The target is a copper amine oxidase-like N-terminal domain-containing protein from Deinococcus.

Target sequence: MSMKRIFPLLAALFLASAQAQNTTPATFTLDGRTLGQTTVYVSGGQLMLPLTAFAQMGWKPLLDTDNGLIDLAGCLRVSTVRPNMWLIGGLSHIGVSSASALAPLPVNAQFRGGRWYLPAWAVAGQLLYTVTFDKANARVDVKKPADPAKITPTVEACLLRL

Starting minibinder sequence: MLTEKEKERAIDLFHNLFNYDYILRKYKLSEKEFKKLEKEFEELLEELIEYKKKGWDKEEIKKEVMKEAPKNQKEFFEELFEFVEKQ

All structures and binding changes described here are computed predictions, not measurements.

The first mutant, with F to W at binder position 18 and F to R at position 34, is disfavored by the calculation. In the starting design, which remains the baseline, F18 rests against target N67 and L69, while F34 has no lasting contact with the target. The mutant cannot be placed reliably, so its contacts cannot show which mutation is responsible.

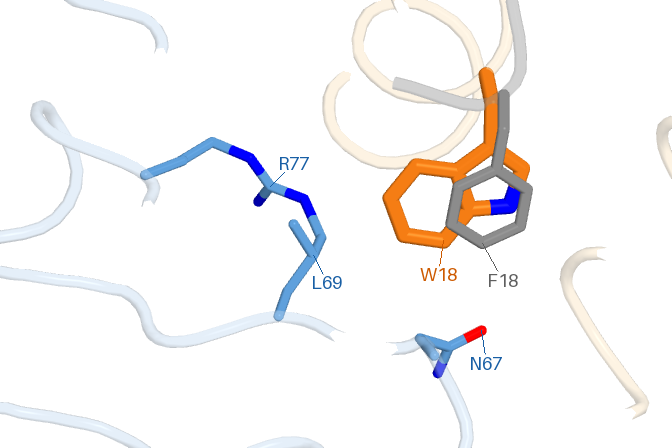
F to W at position 18 beside target N67, L69 and R77, with the old side chain gray, the new one orange and target residues blue. Here and below, any dashes link polar atoms that lie close in one sampled model; only those that persist from model to model count as bonds in the text.

Combining F to W at position 18 with E to L at position 33 and L to F at position 37 is also disfavored. In the baseline's second helix, E33 lies against target L91 and S92 and hydrogen-bonds to the S92 backbone, while L37 grazes target A99. Again, no dependable complex emerges to explain the result.

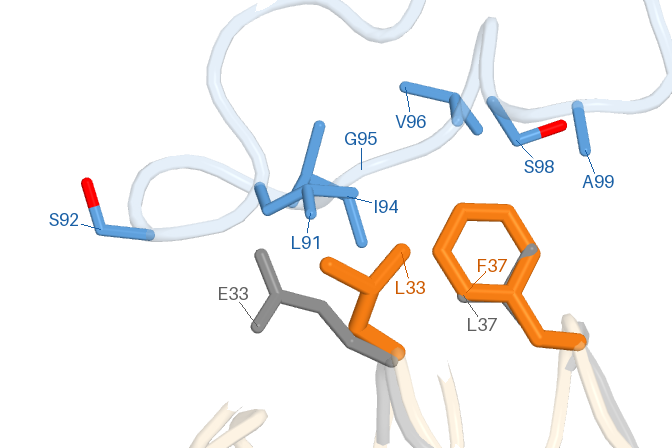
E to L at position 33 and L to F at position 37, overlaid on the earlier pose near target L91, S92 and A99.

The calculation favors a mutant carrying N to I at position 19, K to E at position 32, E to L at position 33 and L to F at position 37. The binder shifts, and I19 reaches target N84 and L102 as well as W86, the partner of N19. L33 lies against target V96 and S98, F37 settles on target A99, and E32 makes no steady contact. Added nonpolar packing may outweigh lost polar links, including the salt bridge from binder E8 to target R82. All four mutations enter the baseline.

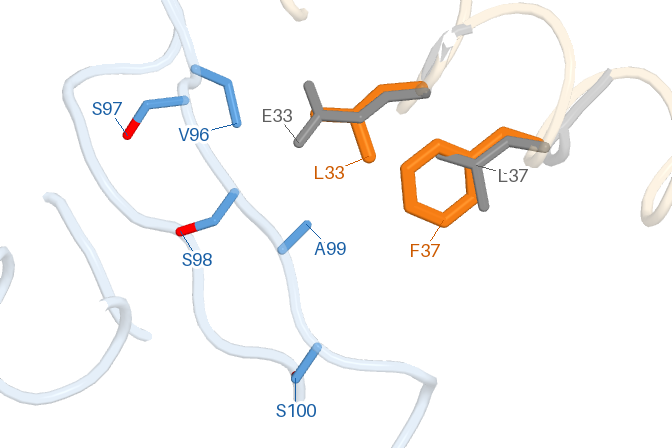
E to L at position 33 and L to F at position 37 near target V96, S98 and A99, with the old binder overlaid on the new pose.

Changing Y to W at position 20, K to S at position 28, P to F at position 70 and Q to I at position 73 is strongly disfavored. All four sites engage the target in the baseline: Y20 at L102, K28 along the stretch from S92 to V96, P70 at N67, G68 and V81, and Q73 at the N67 backbone. With the mutant's placement uncertain, the loss cannot be localized.

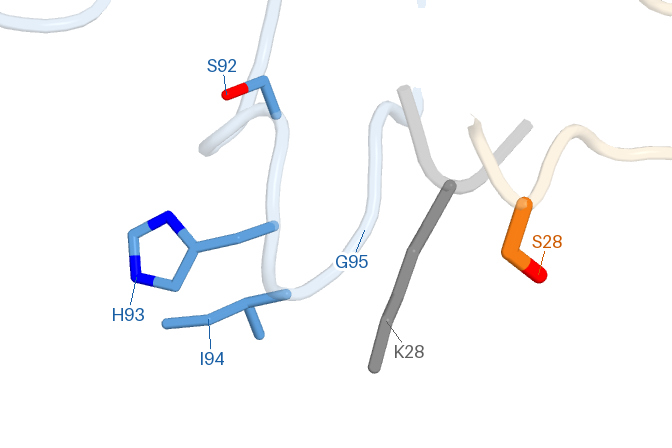
K to S at position 28, overlaid on the earlier pose beside target S92, H93, I94 and G95.

F to W at position 18, D to Y at position 21 and N to G at position 72 are together heavily disfavored. Baseline F18 touches target N67, D21 has no regular partner, and N72 packs against and hydrogen-bonds to target D66 and N67. Glycine removes that side chain and may loosen the fourth helix, although there is no trustworthy pose to confirm this.

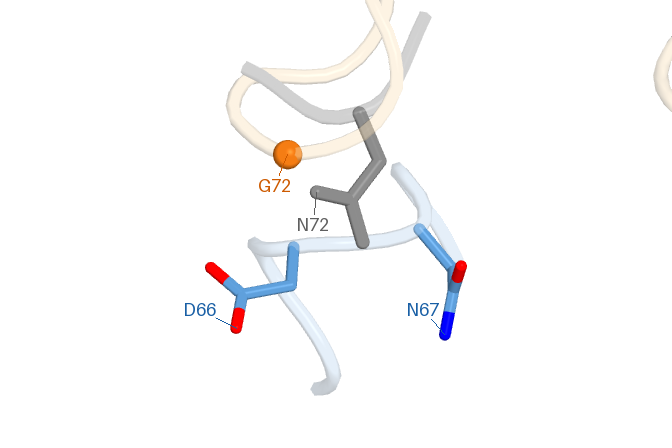
N to G at position 72, with target D66 and N67.

Pairing F to W at position 18 with E to K at position 31 is neither favored nor disfavored, and the baseline stands. The larger ring keeps target N67 and adds L69, but binder Y22 loses its own contact with N67, so the effects may cancel. Position 31 forms no stable contact with either charge.

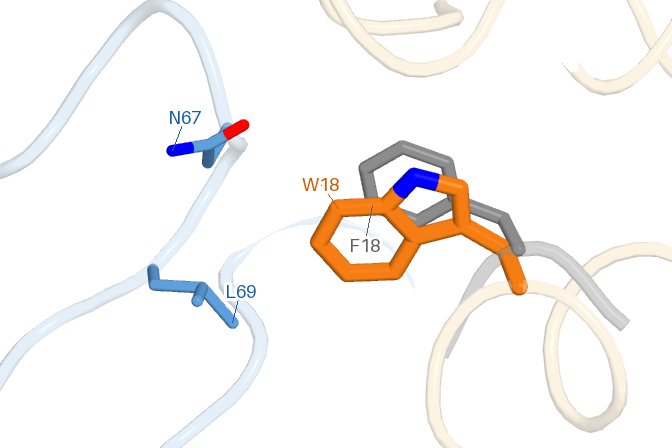
F to W at position 18, with target N67 and L69.

The calculation disfavors the combination of N to W at position 16, Y to K at position 20, F to Y at position 37 and Q to G at position 73. In a shifted pose, W16 finds target M85 and Y37 hydrogen-bonds to the backbone of target S100. However, K20 only brushes target L102, G73 loses the bond to target N67, and binder I19 leaves target N84, W86 and L102. The new contacts apparently do not repay these losses.

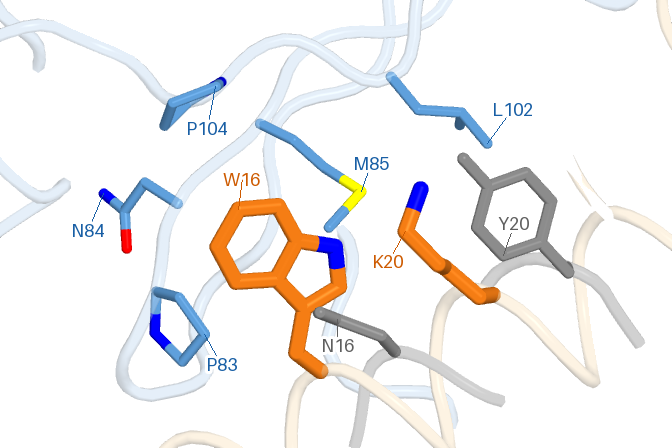
N to W at position 16 and Y to K at position 20, near target N84, M85 and L102.

A mutant with I to Y at position 19 and K to E at position 36 is likewise disfavored. Y19 keeps target W86 and L102, gives up N84, and adds L69 and a hydrogen bond to S79. Position 36 has no steady partner before or after. The contacts do not explain the decline, though the tyrosine may be too bulky here.

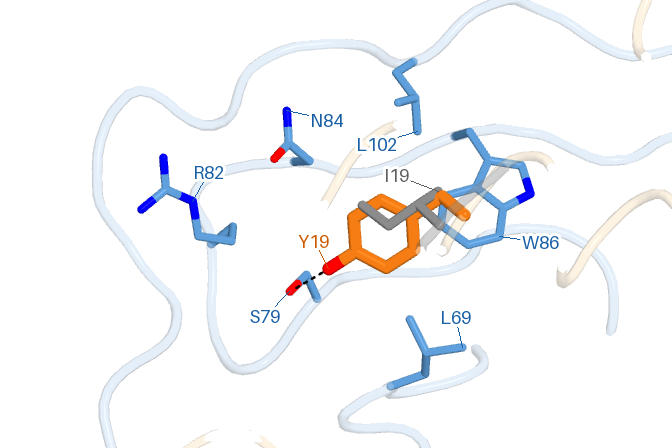
I to Y at position 19, among target L69, S79, N84, W86 and L102.

Together, I to K at position 11, F to A at position 14 and F to W at position 18 are favored and become part of the baseline. W18 again adds target L69 to N67. Binder E8 regains its salt bridge to target R82, despite the like charge of K11 nearby, while binder H15 gains target V81 and binder N16 bonds to target N84. Since W18 brought no gain alongside K31, its new companions probably matter. A14, like F14, lacks a steady target contact, but it might make room within the binder.

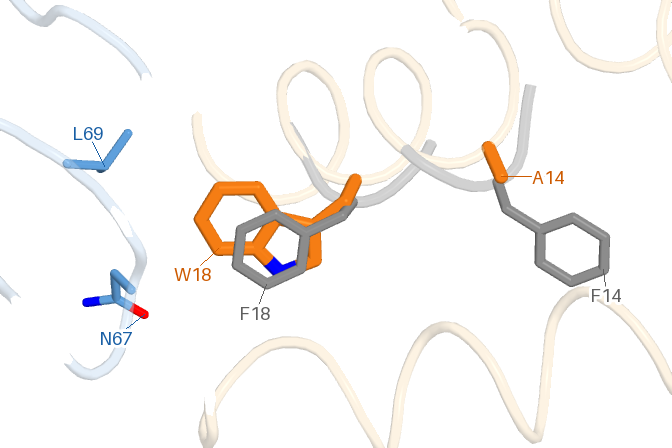
F to W at position 18 and F to A at position 14, with target N67 and L69.

The calculation strongly disfavors a mutant with H to W at position 15, N to M at position 16, Y to W at position 27 and E to K at position 68. W15, M16 and W27 still pack against the target, but their predecessors' hydrogen bonds to target S79, N84 and R77, respectively, disappear. K68 also forfeits a salt bridge to target R82. Bulk seems a poor substitute for this set of polar interactions.

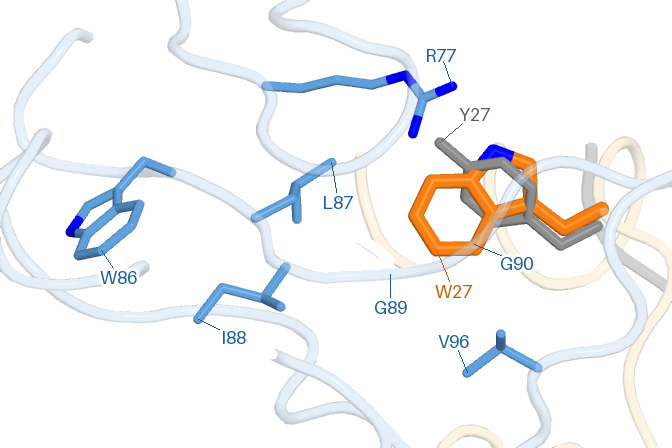
Y to W at position 27, near target R77, I88, G89 and V96.

Introducing K to E at position 36, P to R at position 70, N to L at position 72 and Q to R at position 73 is sharply disfavored. Baseline K36 merely skims the target, whereas P70, N72 and Q73 fit around target D66, N67 and G68. No reliable pose is found, but losing the rigid proline and the hydrogen-bonding amides is a plausible cause.

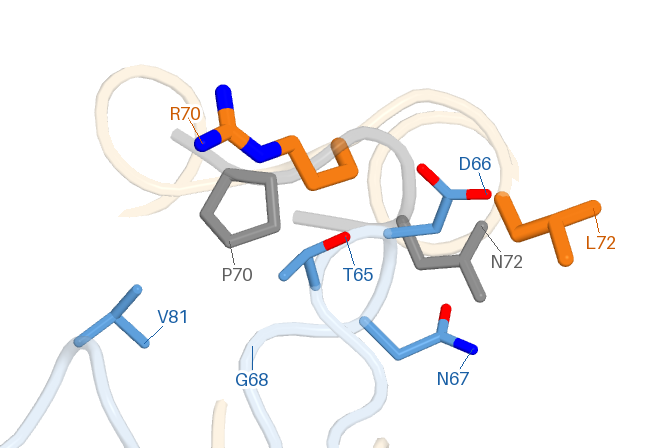
P to R at position 70 and N to L at position 72, with target D66, N67, G68 and V81.

The mutant with L to A at position 33, F to L at position 37, E to K at position 42 and N to G at position 72 is disfavored. The smaller A33 and L37 let go of target S98 and A99, and position 42 remains unengaged. G72 preserves the backbone hydrogen bond to target D66 but loses the asparagine's packing and its bond to target N67. Trimming either patch could account for the result.

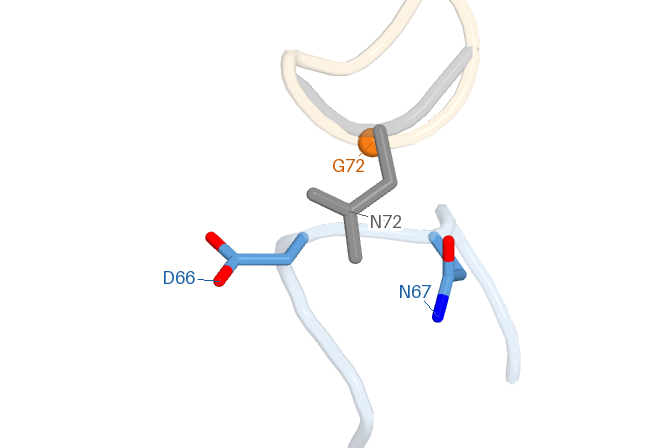
N to G at position 72, beside target D66 and N67.

With N to D at position 16, F to L at position 37 and E to K at position 42, the design is strongly disfavored. D16 trades target N84 and L102 for a salt bridge to R82, the binder shifts, and its E8 loses the bridge to that arginine. L37 again releases target A99, and K42 finds no partner. The extra acid may simply compete for an arginine already well served.

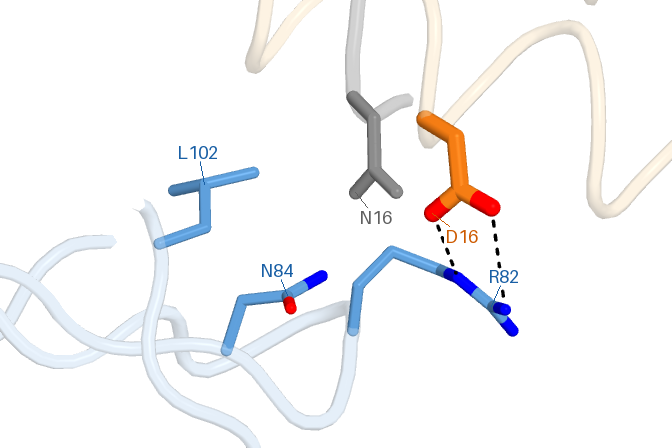
N to D at position 16, with target R82, N84 and L102.

The calculation heavily disfavors Y to K at position 27 combined with L to T at position 33 and K to L at position 71. Y27 hydrogen-bonds to target R77 and lies against I88 and V96, all of which K27 abandons. T33 leaves target S98 for a glancing touch on L91. Because L71 preserves the contacts with target D66, the other two mutations are the likelier causes.

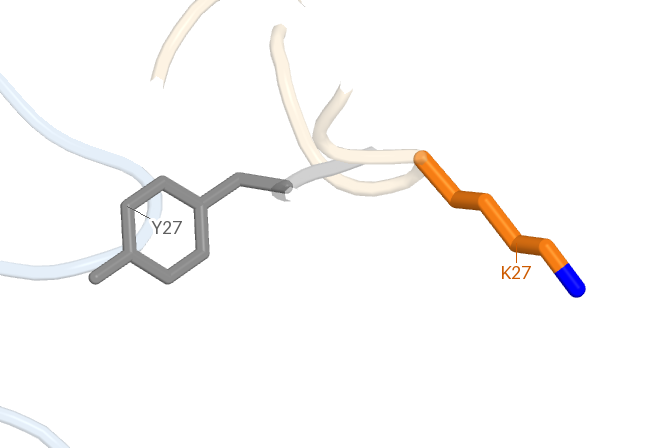
Y to K at position 27, with the old binder overlaid on the new pose and no target residue near enough to draw.

I to S at position 19 with K to L at position 52 is favored, and both pass into the baseline. S19 retains the isoleucine's packing against target W86 and L102 while adding a hydrogen bond to N84. Nearby, binder K11 and H15 gain packing on target R82 and S79, respectively. Position 52 has no persistent target contact in either form, which points to the small, polar serine, although its effect is not isolated.

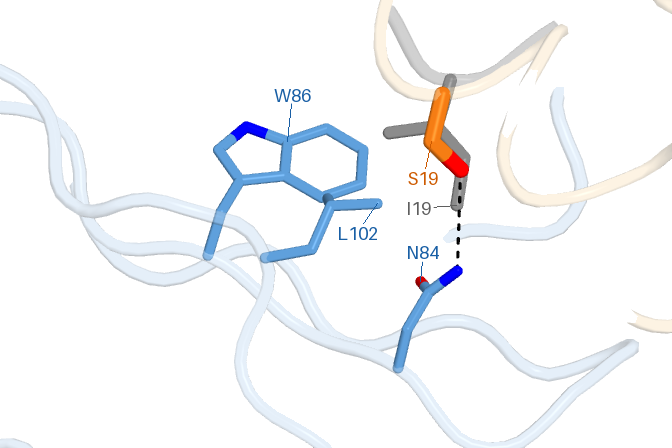
I to S at position 19, with target N84, W86 and L102.

Changing P to L at position 70 and Q to H at position 73 is strongly disfavored. Locally little changes: H73 keeps the bond to the target N67 backbone, and L70 holds target N67 and V81 while losing G68. Yet the binder shifts, separating its H15 from target S79 and its S19 from target L102. This segment may therefore help to position the first helix.

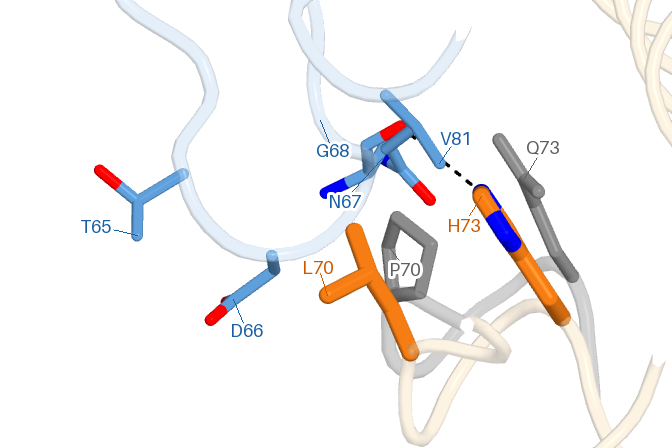
P to L at position 70 and Q to H at position 73, near target N67, G68 and V81.

A mutant bearing D to W at position 12, H to Q at position 15, N to V at position 16 and L to F at position 33 is sharply disfavored. In the baseline, D12 forms a salt bridge with target R82, H15 and N16 hydrogen-bond to target S79 and N84, and L33 touches target S98. Disrupting the polar face of the first helix may be the cause, but the mutant's placement is too uncertain to tell.

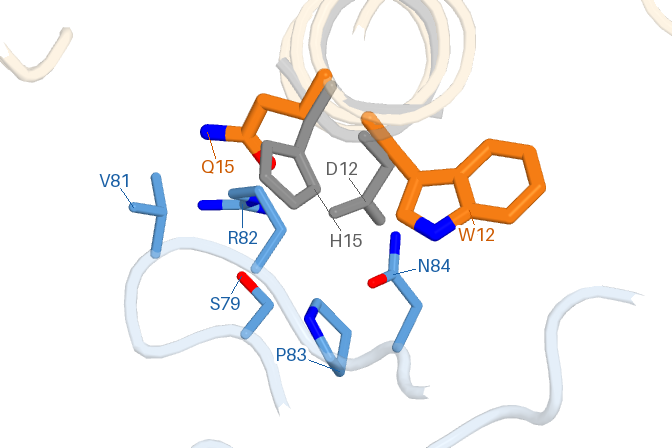
H to Q at position 15 and D to W at position 12, overlaid on the earlier pose near target S79, V81 and R82.

The calculation also strongly disfavors K to E at position 11 together with D to F at position 12, H to S at position 15 and E to T at position 68. All four original residues contact target R82, with D12 and E68 forming salt bridges. No credible pose results, suggesting that removing the like charge at position 11 cannot offset the loss of the arginine's other partners.

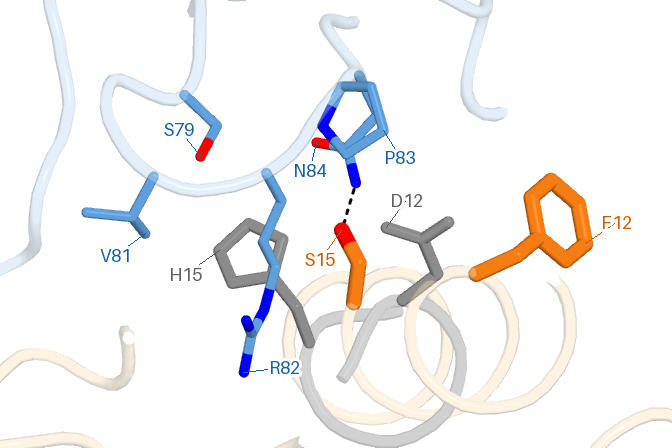
H to S at position 15 and D to F at position 12, near target S79, V81 and R82.

The best design overall is the baseline that acquired S19 and L52, which also carries K11, A14, W18, E32, L33 and F37. The calculation favors it strongly over the start, and its interface is predicted with confidence.

Final sequence: MLTEKEKERAKDLAHNLWSYDYILRKYKLSEELFKKFEKEFEELLEELIEYLKKGWDKEEIKKEVMKEAPKNQKEFFEELFEFVEKQ

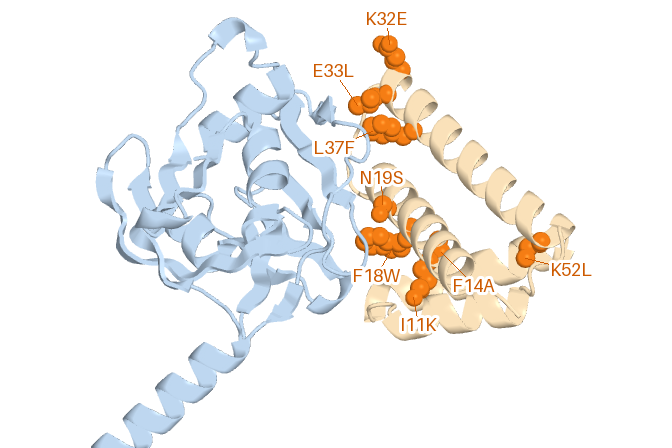
The final complex, with the target pale blue, the binder pale orange and side chains that differ from the start as orange spheres.

The predictions favor a binder that surrounds target R82 with acids at positions 8, 12 and 68, and offers target S79 and N84 hydrogen bonds from H15, N16 and a small polar residue at position 19. Beside these, they favor aromatic or aliphatic side chains at binder positions 18, 20, 22, 23 and 27 over target L69, W86, I88 and L102, with leucine at 33 and phenylalanine at 37 against target S98 and A99. Binder P70, N72 and Q73 are best retained around target D66, N67 and G68.

Because the mutations come in groups, what to avoid is an inference. The disfavored mutants tend to exchange polar partners for hydrophobic bulk, put a large ring at position 19 or an acid at 16, shrink residues 33 and 37, replace Y27, or disturb positions 70, 72 and 73.